Designing a minibinder against a Musaceae TPR domain protein

The target was the At2g35280-like TPR domain-containing protein from Musaceae.

Target sequence: MPRREERVKTAMTTMATDIDSLPQDLLVELCVSIVSSSPTSREDIMRLRALCRRFREASKGRKVGQCMPVRRERVFRWLDADGYFAFLRSCAECDNLEASLILGLDEVYNQKRKSLGQHHLYKAMKGGHRVAEYTLGIILFQDLQTQQLGVKILNKLAAMDLPGAPSAHESLISGDVIIATCRSEAASYL

Starting sequence of the 65-residue minibinder: MSFEEWHEEMGEGNAQEIIFITLMIVNEDMSPEEKERELIERLEETGMSSEEAKSSAKILMANFA

A model of the two together, with the target as the first chain:
């Protein structure tokens, strides 16, 4: 059985010889599928970009950046922080919610640019990211001018059903558990 | 003008106050037209000229509404 790298390289070469027969949006969907399922997503995207112009353009598609698993790149951050944050910005421009969350947390807590970070957190919250919603709710709660809005956000978060929960009768998660989970996850990104 | 360019021109302290005002307005139960109108009024109350308030409100609505 060929090594994984050789199988991936062979599959990419076969697809390159057939690309004229496929619509560009299907090539984008293929790139999305590859980056979403791969433990080495950044390396695989670079290989796709090297195949041909059509794959290069497909791999730069908005949906690919949106679906990129940015949390798995923690080693990248350690080796080259400036490169990591440039990568995050490119993904956030594609509406990658986790990228927006990580950028917002860094800007608020590490870079002391609270107002700019709040913008990124708000975008992630609007896209449905519960950890961003928690973080922004806490920030707003801490200021008397916005405290009522912070409470409203946190109460809404505590009242949410979990994704995939069948009904309110089957939801066993209290608002305290939801809030504690979001707090723990936010801390894990810092 | 982008939000980031707007933020740079306003400075951190001024931007923070204006973003808080914006967040309170866009999260109220009213029409987008009413939100923008109220935002312009609030910005004028902070000392902005009418033209600056209208320009800023468009940027803020595009990024927060």

All structures and effects on binding described here were predicted by computation, and none was measured.

Round 1 put alanine in place of the binder's Asn27, and according to the structural model this left binding about the same. The asparagine, on helix 2, had rested against target Leu149 and made a backbone hydrogen bond with target Lys152. Alanine kept the Leu149 contact and lost the bond, which suggested that the bond was worth little in this setting. The starting design remained the parent sequence, the best so far and the base for the next substitution.

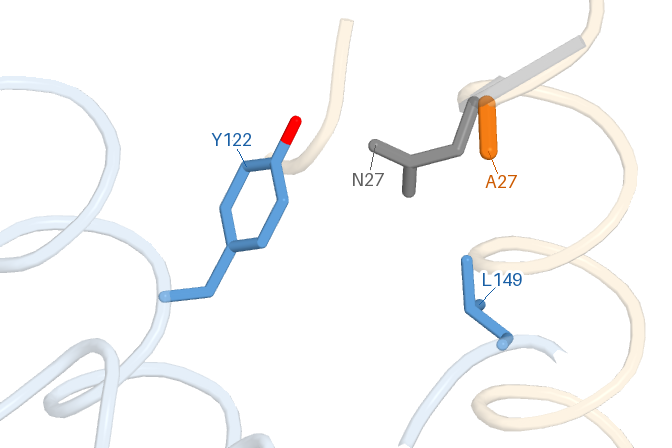
Alanine in place of binder Asn27, with the old side chain in gray, the new one in orange, and target Tyr122 and Leu149 in blue. Each close-up shows one of several predicted models, with close polar atoms joined by dashes; a bond that most other predictions lack is treated as absent in the text.

In round 2, with aspartate in place of the binder's Asn63, predicted binding improved greatly. The asparagine, on helix 4, had already been hydrogen bonded to target His119, and aspartate kept that bond while also packing against the histidine. Nearby, target Tyr122 changed partners, losing a backbone hydrogen bond with binder Phe64 but gaining a contact with binder Val26 and a hydrogen bond from binder Asn27.

Aspartate has nearly the shape of asparagine but carries a negative charge. It may have been a stronger partner for histidine on this rather basic stretch of the target, and the rearrangement around Tyr122 may have helped too. This variant became the parent sequence.

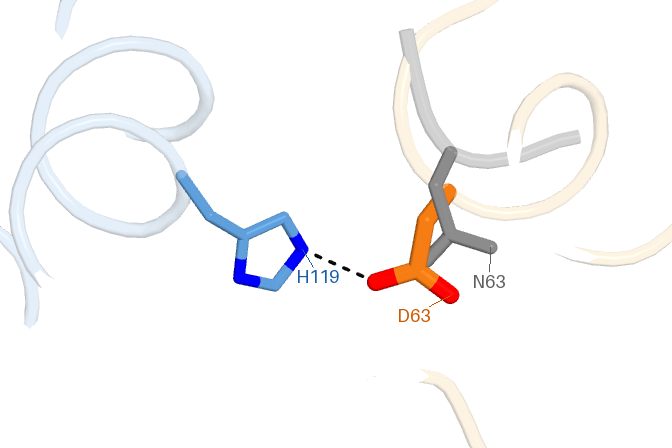
Aspartate in place of binder Asn63, beside target His119.

Round 3 combined aspartate in place of Glu4 with valine in place of Ile19, and the binder's modelled hold on the target was essentially unchanged. Binder Glu4, on helix 1, had only grazed target Leu116 and His119, and the shorter aspartate grazed Leu116 alone. On helix 2, valine sat against target Ser115 as isoleucine had. Binder Glu12 picked up packing with target Ser115, and binder Phe20 with target Gln118, to no evident net benefit. The pair was not carried forward.

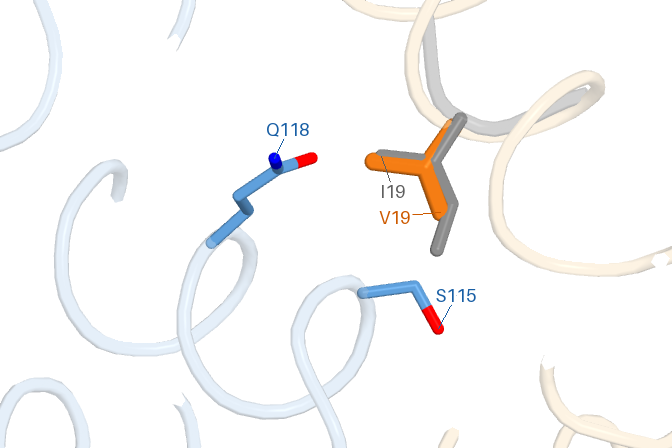
Valine in place of binder Ile19, with target Ser115 and Gln118.

Round 4 again put valine in place of the binder's Ile19, now with isoleucine in place of Leu43, and the variant was predicted to outperform the parent sequence. The contacts did not explain why. Position 19 lay against target Ser115 before and after, and position 43, on helix 3, had no consistent contact with the target in either form. An adjustment within the binder's own fold was possible, but neither substitution was tested alone, so neither could take the credit. Both entered the parent sequence.

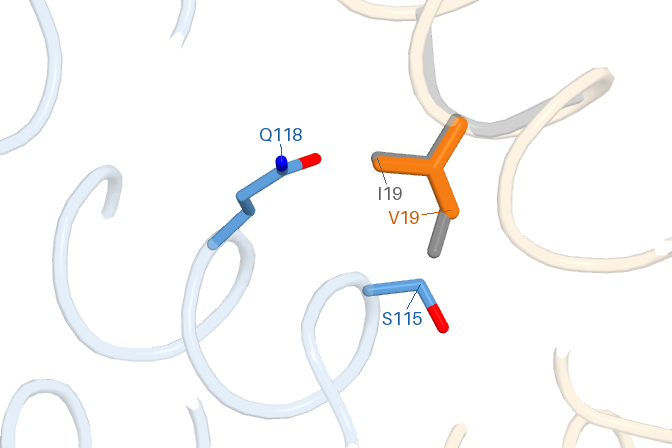
Valine in place of binder Ile19, shown near target Ser115 and Gln118.

In round 5, alanine in place of the binder's Glu12 ranked far below the parent sequence in predicted binding. From helix 2, the glutamate had reached the point where a target loop runs into a helix. There it lay against Arg113 and formed hydrogen bonds to the backbone of Lys114 and Ser115, as well as to the Ser115 side chain. Alanine made no lasting contact at all. Backbone NH groups at the start of a helix lack their usual partners, and a carboxylate suits them well, so the substitution probably removed a cap that the binder had supplied to the target helix. Glu12 stayed.

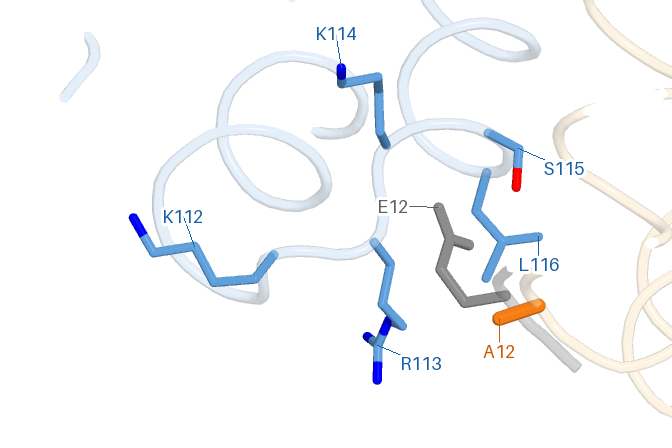
Alanine in place of binder Glu12, with target Lys112, Arg113, Lys114, Ser115 and Leu116.

Round 6 put leucine in place of Met24 and alanine in place of Asn27, both on binder helix 2, and the variant's expected affinity sank below that of the parent sequence. Methionine had lain across Gln145 and Thr146 in a target loop, whereas leucine touched Thr146 and Leu149. Alanine kept position 27 against target Leu149 but could not hydrogen bond to target Tyr122, which regained its backbone bond with binder Phe64.

It would have been easy to blame the leucine, since the same alanine was harmless in round 1. However, Asn27 had acquired its bond to Tyr122 only in round 2, so either substitution could have been responsible. Neither was kept.

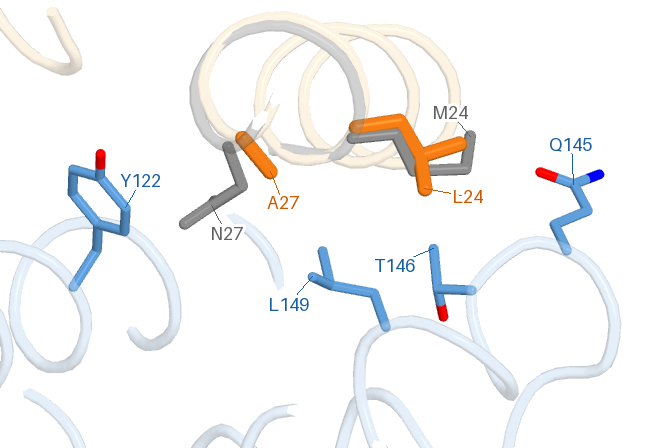
Leucine in place of binder Met24 and alanine in place of binder Asn27, with target Tyr122, Gln145, Thr146 and Leu149.

Round 7 gave the binder leucine in place of His7 and isoleucine in place of Asp63, which according to the model decreased binding sharply. His7, on helix 1, had hydrogen bonded to target Ser115 and leaned on Leu116, while Asp63 had engaged target His119. The variant could not be placed reliably on the target, so there were no new contacts to interpret. Neither aliphatic side chain could replace the original hydrogen bonding, a plausible cause, although the two effects could not be separated. The parent sequence stood.

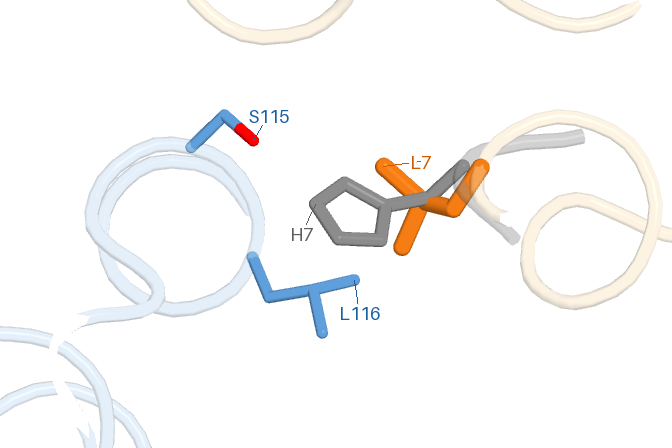
Leucine in place of binder His7, with the variant laid onto the earlier design's pose beside target Ser115 and Leu116.

After round 8 put serine in place of the binder's Ala15, computed binding appeared unchanged. Both residues only brushed target Ser115 from helix 2. The added hydroxyl found no hydrogen bond partner on the target, consistent with a position at the rim of the interface, and alanine was retained.

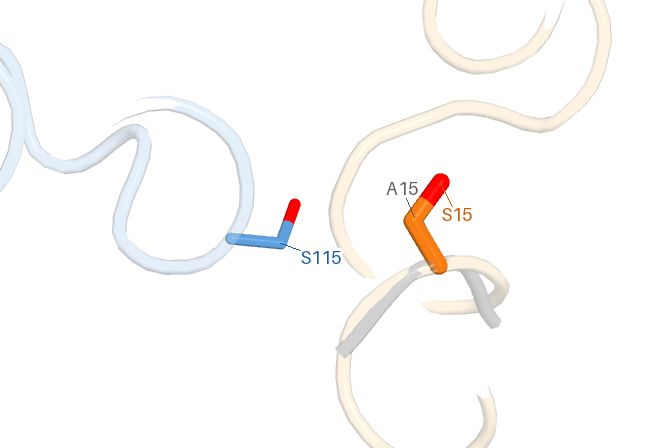
Serine in place of binder Ala15, next to target Ser115.

With isoleucine in place of the binder's Ala65 in round 9, the predicted hold on the target loosened. This C-terminal residue, just beyond helix 4, made a backbone hydrogen bond with target Lys126 in both versions, so the contacts offered no explanation for the loss. The larger hydrophobic side chain gained no packing against the target, and it was dropped.

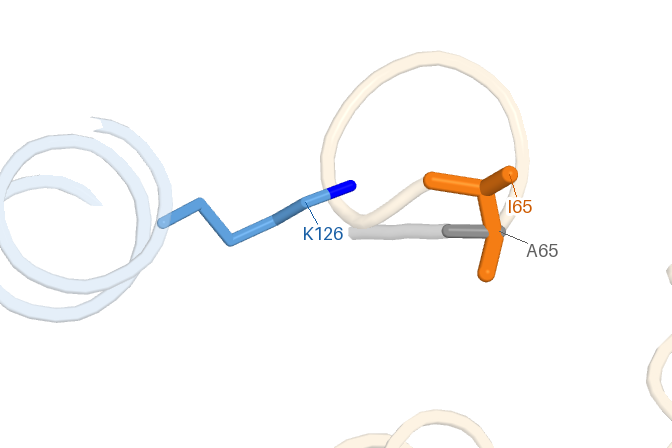
Isoleucine in place of binder Ala65, with target Lys126.

Round 10 tried leucine in place of the binder's Val19, and the parent sequence was predicted to remain the better binder. Leucine kept the contact with target Ser115 and extended to Gln118. Elsewhere, binder Glu4 settled against target Leu116 and binder Phe64 recovered its backbone bond with target Tyr122, but binder Val26 came away from that tyrosine. Valine and isoleucine both branch next to the backbone, while leucine carries its bulk farther out, which may have nudged helix 2 from its preferred seat. Valine was kept.

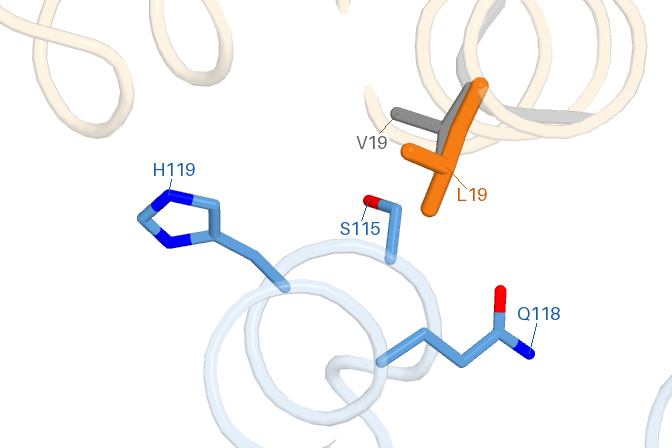
Leucine in place of binder Val19, with target Ser115, Gln118 and His119.

Round 11 put glutamine in place of the binder's Asp63, and the calculation placed its binding far below that of the parent sequence. Glutamine still hydrogen bonded to target His119 and packed against it, so the contacts alone did not account for the drop. Read alongside round 2, however, the result was informative, because both neutral amides had fared much worse than aspartate. The likeliest inference was that the negative charge mattered, perhaps together with a short reach. Asp63 remained.

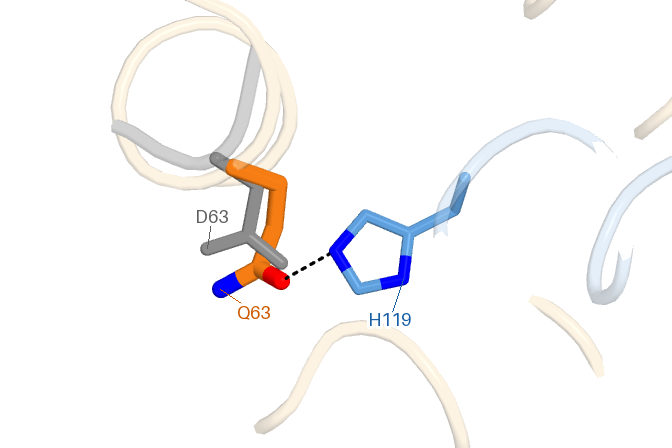
Glutamine in place of binder Asp63, beside target His119.

In round 12, with asparagine in place of the binder's Phe20, the expected affinity rose above that of the parent sequence. The phenyl ring, on helix 2, had lain against target Leu140, Asp143, Gln145 and Thr146, a mostly polar group of residues. Asparagine gave up Leu140, stayed in contact with Gln145 and Thr146, and formed hydrogen bonds to target Gln118, Asp143 and Gln145. Binder Leu23 also came to rest on Gln118. An amide can both donate and accept hydrogen bonds, so it probably satisfied polar groups that the ring had merely covered. Asn20 joined the parent sequence.

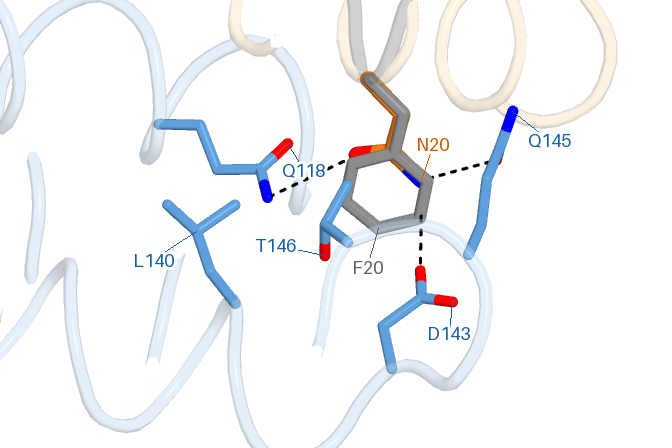
Asparagine in place of binder Phe20, with target Gln118, Leu140, Asp143, Gln145 and Thr146.

Round 13 introduced asparagine in place of the binder's Phe3 and tyrosine in place of its Asp63, and in the structural model binding fell steeply. Phe3, on helix 1, had covered target Leu116 and His119, and Asp63 had bonded to the same histidine. No trustworthy arrangement of the complex emerged for the variant. Losing a hydrophobic contact while exchanging a small acid for a bulky ring could have undone the fit around His119, though the share of each substitution was unknown. Both were discarded.

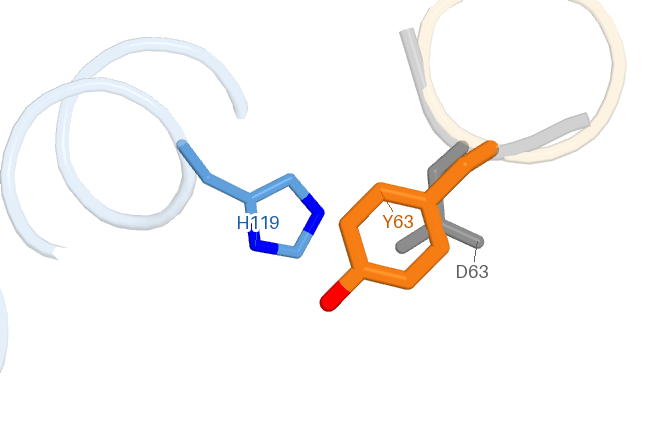
Tyrosine in place of binder Asp63, with the variant superimposed on the earlier design's pose near target His119.

After round 14 put isoleucine in place of the binder's Ala15, predicted binding looked much the same. Isoleucine packed against target Ser115, which alanine had only skimmed. Binder Glu12 gained packing with target Lys114, and binder Gln16 traded its packing against Ser115 for a hydrogen bond, while binder His7 lost its bond to that serine. The gains and losses may simply have cancelled, and the parent sequence kept Ala15.

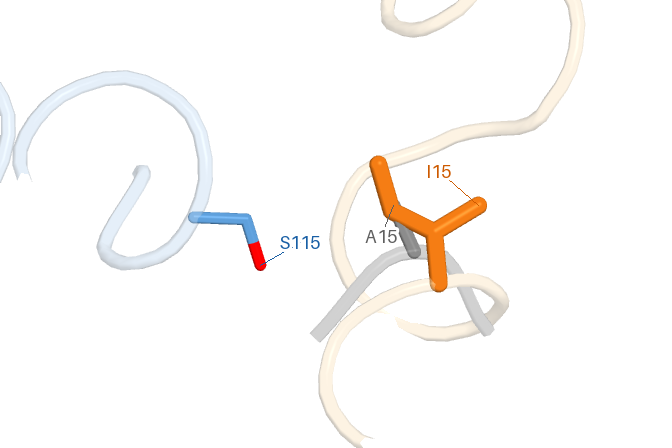
Isoleucine in place of binder Ala15, next to target Ser115.

With tyrosine in place of the binder's Val19 in round 15, the modelled grip on the target weakened. Where valine had touched only target Ser115, tyrosine also lay against Gln118 and His119 and hydrogen bonded to their backbone. Binder His7 gained a contact with target Arg113 as well. Farther along helix 2, however, binder Leu23, Met24 and Val26 lost their contacts with target Gln118, Gln145 and Tyr122, respectively. As with leucine, a larger residue here seemed to gain local contacts at the expense of the rest of the helix. Valine stayed.

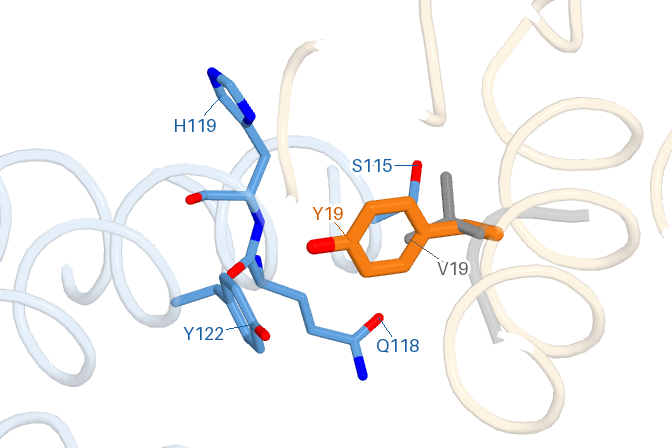
Tyrosine in place of binder Val19, with target Ser115, Gln118, His119 and Tyr122.

The best design overall was the one from round 12. It carried valine in place of Ile19, asparagine in place of Phe20, isoleucine in place of Leu43 and aspartate in place of Asn63. It was predicted to bind far better than the starting design, and its interface was modelled with confidence.

Final sequence: MSFEEWHEEMGEGNAQEIVNITLMIVNEDMSPEEKERELIERIEETGMSSEEAKSSAKILMADFA

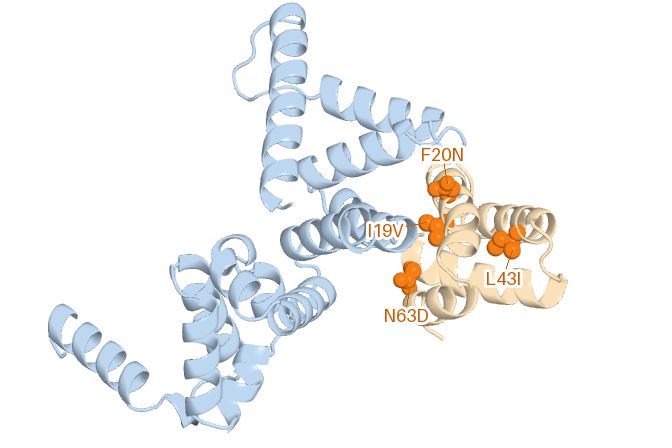
The whole final complex, with the target in pale blue, the binder in pale orange and the side chains that differ from the start as orange spheres.

Against this target, the predictions favored a binder with well-placed polar side chains: glutamate at position 12 to cap the target helix at Lys114 and Ser115, aspartate at 63 against target His119, and asparagine at 20 to link target Gln118 with the loop bearing Asp143 and Gln145. Around these, the best design had the aromatic Phe3 and Phe64 covering target Leu116, His119 and Tyr122, and the polar His7 and Gln16 bonding to target Ser115. Binder Leu23, Val26 and Asn27 gathered around target Tyr122, and binder Met24 lay on the neighboring loop, although the individual worth of these supporting residues was not established in that design.

The predictions also favored a compact, beta-branched residue such as valine at binder position 19 and alanine over isoleucine at 65, while position 15 tolerated alanine, serine and isoleucine alike. They argued against removing either carboxylate at 12 or 63, against a phenyl ring on the polar patch facing position 20, and against bulk at 19 that added contacts locally while drawing helix 2 away from target Tyr122.